# Nanobody variants against phosphoribosyl-AMP cyclohydrolase

Target, phosphoribosyl-AMP cyclohydrolase from Actinomycetota: MSDIEGVAPGEAVSVDVVAFGPDGLVPAVVVDEDDQVLMLAYMDAEALRRTLRDGRTWFYSRSRRTYWAKGETSGAVQEVRSVTTDCDGDALLVRVRQRGVGACHTGAWSCFMHPVLGQS

Starting nanobody: QVQLVESGGGMVQPGGSLRLSCAASGFTFSEYSFSWVRRAPGKGPEWVSYIAAFGTFTIYADSVKGRFTISRDNAKNTLYLQMNSLKPEDTALYYCARGDEKELRNADYWGQGTQVTVSS

Computed backbone of the complex, before any changes:
């Protein structure tokens, strides 16, 4: 008698709590282990699936219509520590250990380096 | 062919510890996420813990959080579950489950299980 083949794992991953927008995307705010915001990018369900599967961030680029793994070529990999949703499930907070020089393509730790200034 | 073999179960007193192992073969271990799933007598399967392919991202059921630690050794193709502070309600058949490529909540393969019995 083989009960093992009939045993299904229970619900393990809560991707169903994510409310993707009409375009199939959710914004993902990426923070470091001190909760400093590193970057914002977008995930569809597949990018989120890859992020959870691999334990590193994957995003969807609307302009390139493709998936990308942060740091795959540069070594600036974002190792996932937690993924949480907001109260409506329409945004993600992804806490990571940032490897390499930083999250920004310019080499900075955070992409949010430049103040917005007004001129009179 | 995919094989998953659990070991390390046994009888322990409440408050005791056990370390479960799952030896994997027949596939590229490092590309897959894994879960531990348990089935207690007279109950359906209950998901216990999850680990991503890059083994720094882990998730635990509330019932085991702080007591159980999932880990993996990709060089040895082995998944582990360290179980501390065991309680009678942890008595179950424990399965190593390979995460399905399309649906992370499901397993596509699992082993025969290893019995853990915590005597009151």

The site spans the target's N-terminal region, a helix and loop from Arg49 to Arg56, and a strand from Glu79 to Arg81. All structures and binding effects here come from computer models, with none measured. Numbering is sequential along each chain, and mutations always belong to the binder.

## 1. F54Y

Problem: What does F54Y, adding a hydroxyl in CDR2, do to the starting design?

Solution: It is predicted to be harmless but no improvement, so it is not kept. Tyr54 retains the backbone hydrogen bond to target Asp54 and additionally touches target Gly55, Val77 and Glu79, without evident benefit.

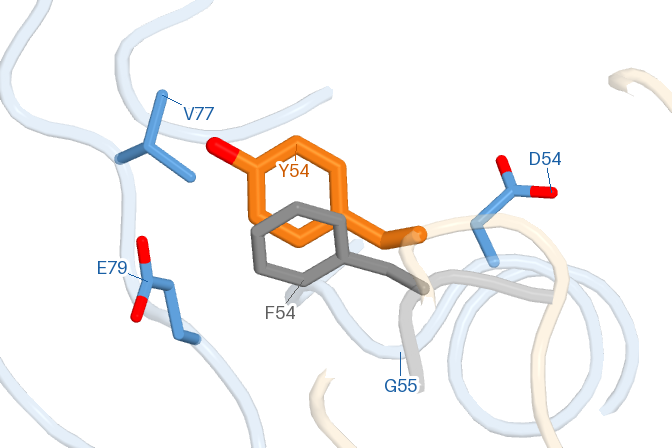
F54Y beside target Asp54, Gly55, Val77 and Glu79, with the old side chain gray, the new one orange and the target blue. Each close-up shows one of several predicted models, with close polar atoms joined by dashes; the discussion ignores those that don't recur across predictions.

## 2. Y50V

Problem: How does Y50V in CDR2 fare?

Solution: Predicted affinity decreases sharply. Tyr50 hydrogen-bonds to the backbone of target Leu52, which valine's side chain cannot do. That loss is a plausible cause, though the variant cannot be placed reliably.

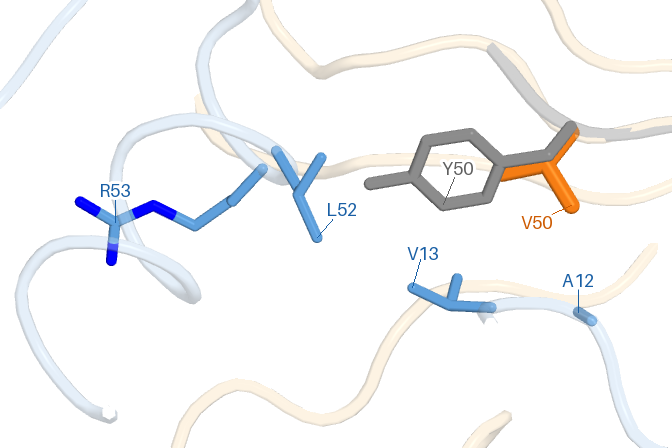
Y50V near target Ala12, Val13, Leu52 and Arg53.

## 3. F57D

Problem: What follows when F57D makes this CDR2 position acidic?

Solution: The variant is predicted to bind far worse. Phe57 rests against target Leu52, Gly55, Val80 and Arg81. The new geometry is uncertain, but burying a charge on this partly nonpolar patch is probably costly.

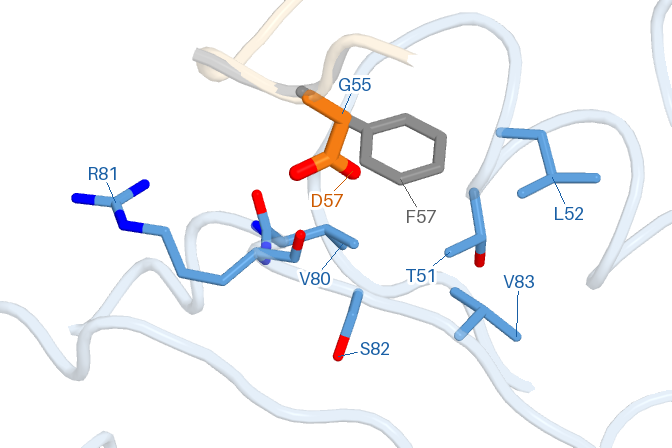
F57D near target Leu52, Gly55, Val80 and Arg81.

## 4. S35A

Problem: Does removing a CDR1 hydroxyl through S35A matter?

Solution: It is predicted to be harmful. Ser35 has no consistent target contact and the variant's placement is unresolved, so contacts do not explain the result.

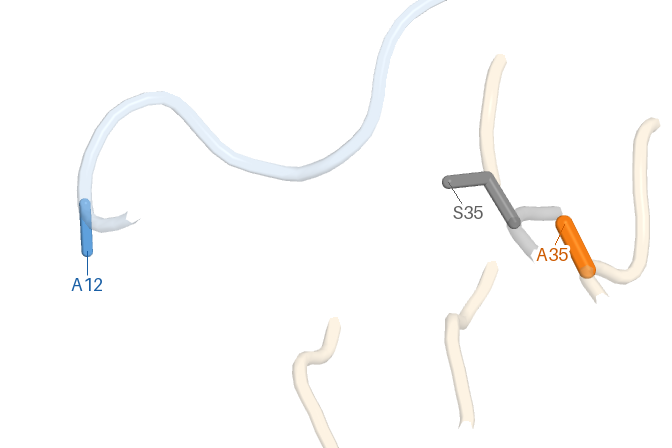
S35A with target Ala12.

## 5. S35R and F54Y

Problem: How do S35R and F54Y behave together?

Solution: Predicted affinity decreases, and no dependable complex emerges. Since F54Y alone is neutral, suspicion falls on Arg35, whose bulk and charge may not suit serine's place.

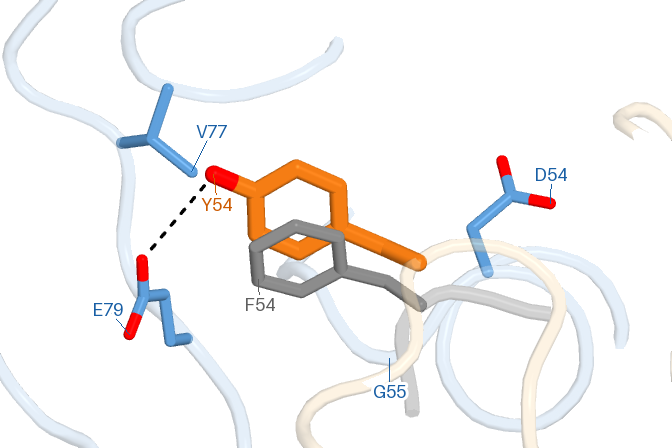
F54Y beside target Asp54, Gly55, Val77 and Glu79.

## 6. A53I

Problem: What does a larger CDR2 side chain do in A53I?

Solution: The mutation is predicted to be helpful and gives the new running best. Ile53 keeps the backbone hydrogen bond to target Arg53 and adds packing against Arg53 and Asp54. This seems to outweigh binder Phe54 trading its backbone bond with Asp54 for simple contact.

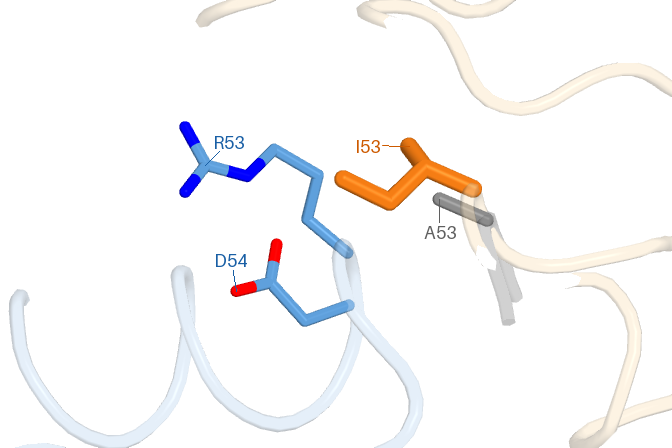
A53I beside target Arg53 and Asp54.

## 7. I53Y and R105N

Problem: What happens when I53Y accompanies R105N in CDR3?

Solution: The pair is predicted to bind far worse, with no trustworthy placement. It replaces Ile53, which fits against target Arg53 and Asp54, and removes Arg105's salt bridge to target Asp16. Either change could be responsible.

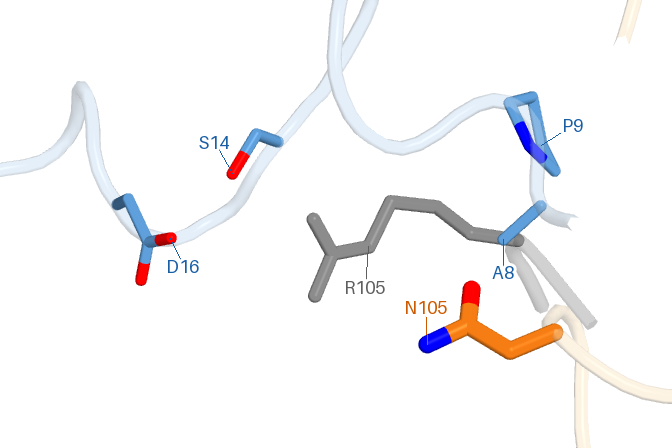
R105N near target Ala8, Pro9, Ser14 and Asp16.

## 8. F34M and F57L

Problem: What comes of F34M in CDR1 with F57L in CDR2?

Solution: Predicted affinity increases, and both mutations carry forward. Neither residue at position 34 steadily touches the target. Leu57 stays hydrophobic but here retains only the contact with target Gly55, while binder Trp110 reaches target Met1. These contacts do not clearly explain the gain, and neither mutation can take sole credit.

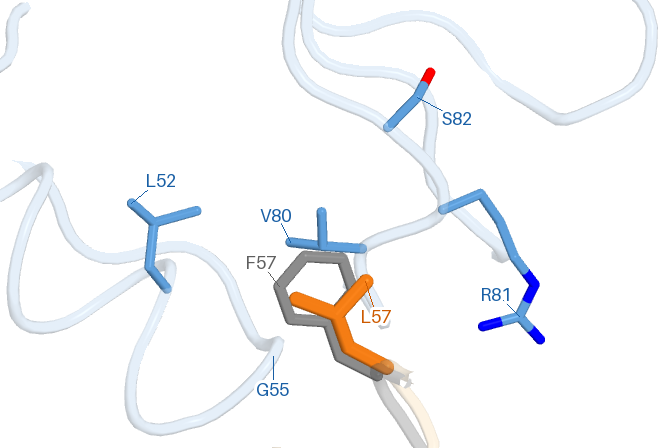
F57L near target Leu52, Gly55, Val80 and Arg81.

## 9. N106D

Problem: How does N106D, adding a negative charge to CDR3, fare?

Solution: This variant is predicted to bind worse. Asn106 grazes target Gly6 and Val7, whereas Asp106 grazes only Val7, and binder Trp110 loses target Met1. The target's acidic N-terminal region may disfavor the added charge.

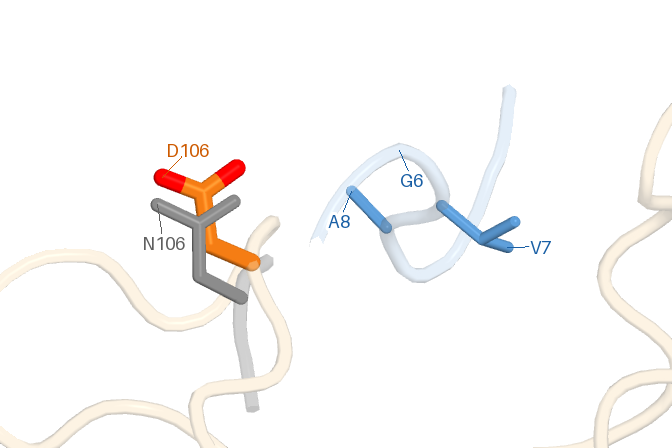
N106D beside target Gly6, Val7 and Ala8.

## 10. T56E and R105Y

Problem: What results from T56E in CDR2 plus R105Y?

Solution: Together they are predicted to be harmful. Glu56 gains a salt bridge to target Arg56 but brings a like charge close to target Glu79, which Thr56 simply rests against. Tyr105 still touches target Ala8 and Pro9 but loses the backbone bond to Ala8 and the salt bridge to target Asp16. The two effects cannot be separated.

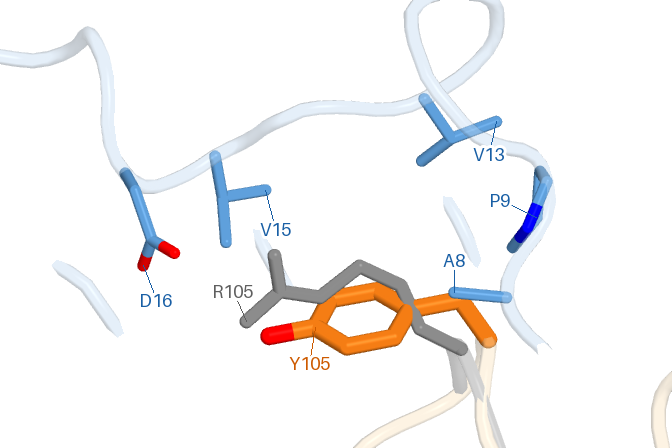
R105Y near target Ala8, Pro9, Val13 and Asp16.

## 11. L104D

Problem: What effect does L104D have in CDR3?

Solution: Predicted affinity decreases greatly. Leu104 lies against target Arg49, Leu52 and Arg53. Although the variant's arrangement is unclear, this surface appears to reward nonpolar packing over a complementary charge, perhaps because arginines also offer long hydrocarbon stems.

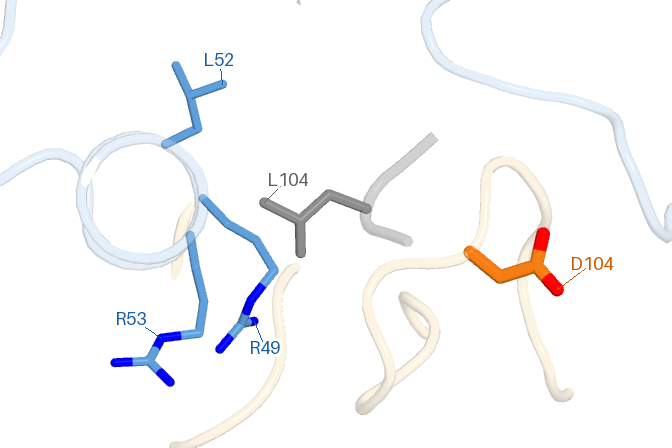
L104D among target Arg49, Leu52 and Arg53.

## 12. I53Y

Problem: What does I53Y do by itself?

Solution: It is predicted to be very harmful, leaving no reliable model of the complex. Tyrosine may be too bulky for isoleucine's place against target Arg53 and Asp54. This could account for variant 7, so the effect of R105N remains unknown.

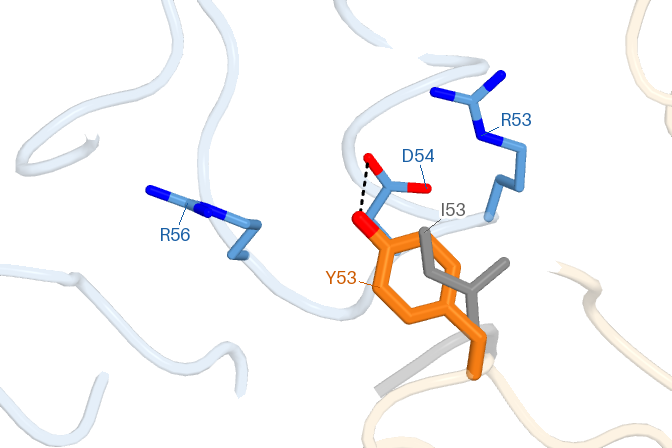
I53Y beside target Arg53, Asp54 and Arg56.

## 13. R105F

Problem: How does R105F, exchanging a charge for a ring, compare?

Solution: The variant is predicted to bind better and becomes the running best. Phe105 gives up the salt bridge to target Asp16 and the backbone bond to target Ala8, settling against target Pro9, Val13 and Leu52. Covering this hydrophobic patch probably repays those losses. Tyr105 in variant 10 reaches neither Val13 nor Leu52.

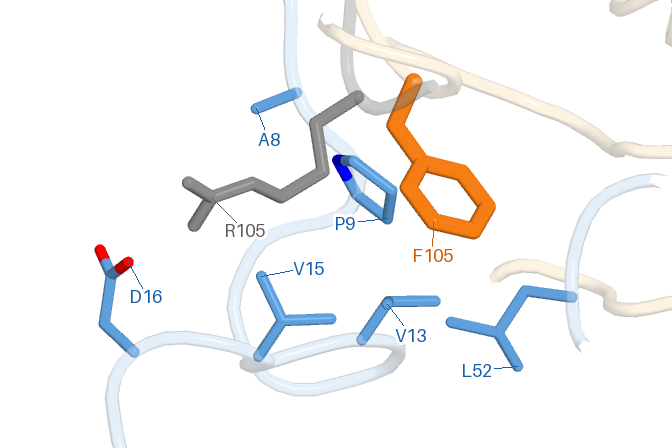
R105F near target Pro9, Val13, Asp16 and Leu52.

## 14. A52G

Problem: Does deleting a CDR2 methyl group through A52G matter?

Solution: The design is predicted to bind much worse. Ala52 touches target Asp54, while glycine makes no lasting contact. Lost packing and a more flexible loop may both contribute.

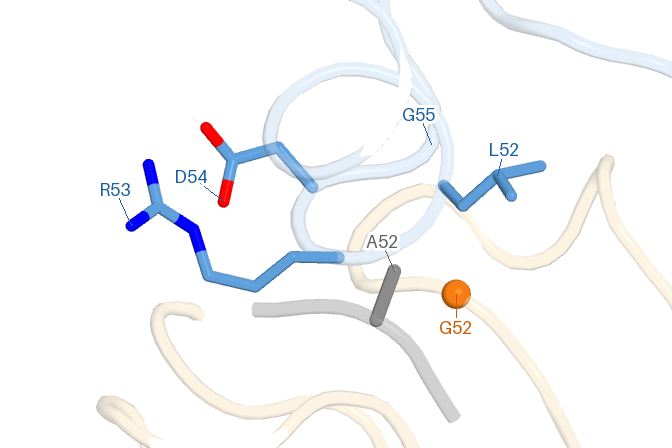
A52G beside target Leu52, Arg53, Asp54 and Gly55.

## 15. Y50D and F105M

Problem: What follows from combining Y50D and F105M?

Solution: Predicted affinity decreases steeply, and the binding geometry is uncertain. Tyr50's hydrogen bond to target Leu52 and Phe105's ring are both removed. Variant 2 makes position 50 a suspect, but Met105 may contribute.

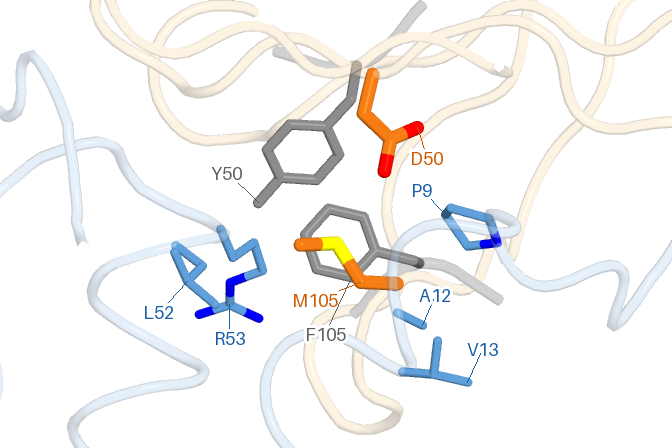
Y50D and F105M near target Pro9, Ala12, Val13, Leu52 and Arg53.

## 16. I53T and F54G

Problem: How do the smaller side chains of I53T and F54G fare?

Solution: The combination is predicted to be harmful. Thr53 keeps its contacts with target Arg53 and hydrogen-bonds to target Asp54. Gly54 only brushes Asp54, giving up Phe54's packing there and on target Arg56. The new bond apparently cannot offset reduced packing, though neither mutation is tested alone.

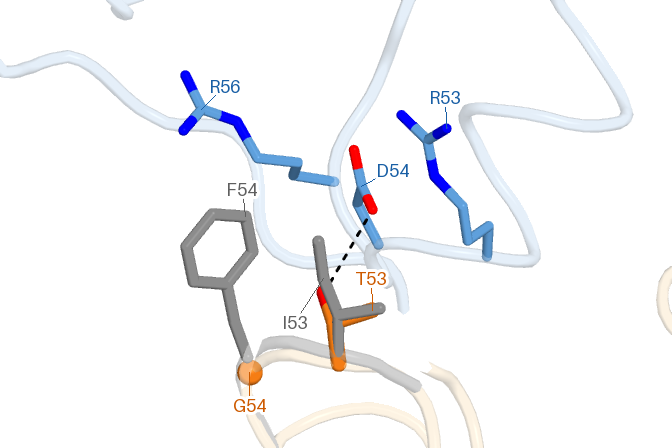
I53T and F54G beside target Arg53, Asp54 and Arg56.

## The overall best

Variant 13, carrying F34M, A53I, F57L and R105F, is predicted to bind far better than the start, and its interface is modelled with confidence.

Final sequence: QVQLVESGGGMVQPGGSLRLSCAASGFTFSEYSMSWVRRAPGKGPEWVSYIAIFGTLTIYADSVKGRFTISRDNAKNTLYLQMNSLKPEDTALYYCARGDEKELFNADYWGQGTQVTVSS

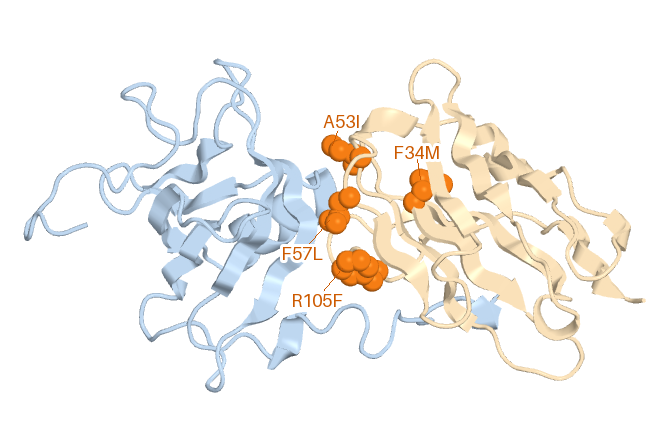
The final complex, with the target pale blue, the binder pale orange and side chains that differ from the start as orange spheres.

## What this target wants

The predictions favor nonpolar packing around target Leu52, supported by hydrogen bonds to the target backbone. In CDR2, they favor Tyr50's hydrogen-bonding side chain, Ala52's methyl and a medium-sized Ile53. Position 54 accepts phenylalanine or tyrosine, and position 57 suits a hydrophobe: in the final model, Leu57 touches target Leu52, Gly55 and Val80.

In CDR3, they favor Leu104 against the target helix and Phe105 on target Pro9, Val13 and Leu52. Binder framework residues Val37, Pro45, Trp47, Tyr95 and Trp110 cover the target's N-terminal region, and binder Arg39 pairs with target Asp3, though no variant tests these.

The predictions argue against aspartate at binder positions 57, 104 and 106, glycine at 52, tyrosine at 53, and the replacements tried for Ser35 and Tyr50.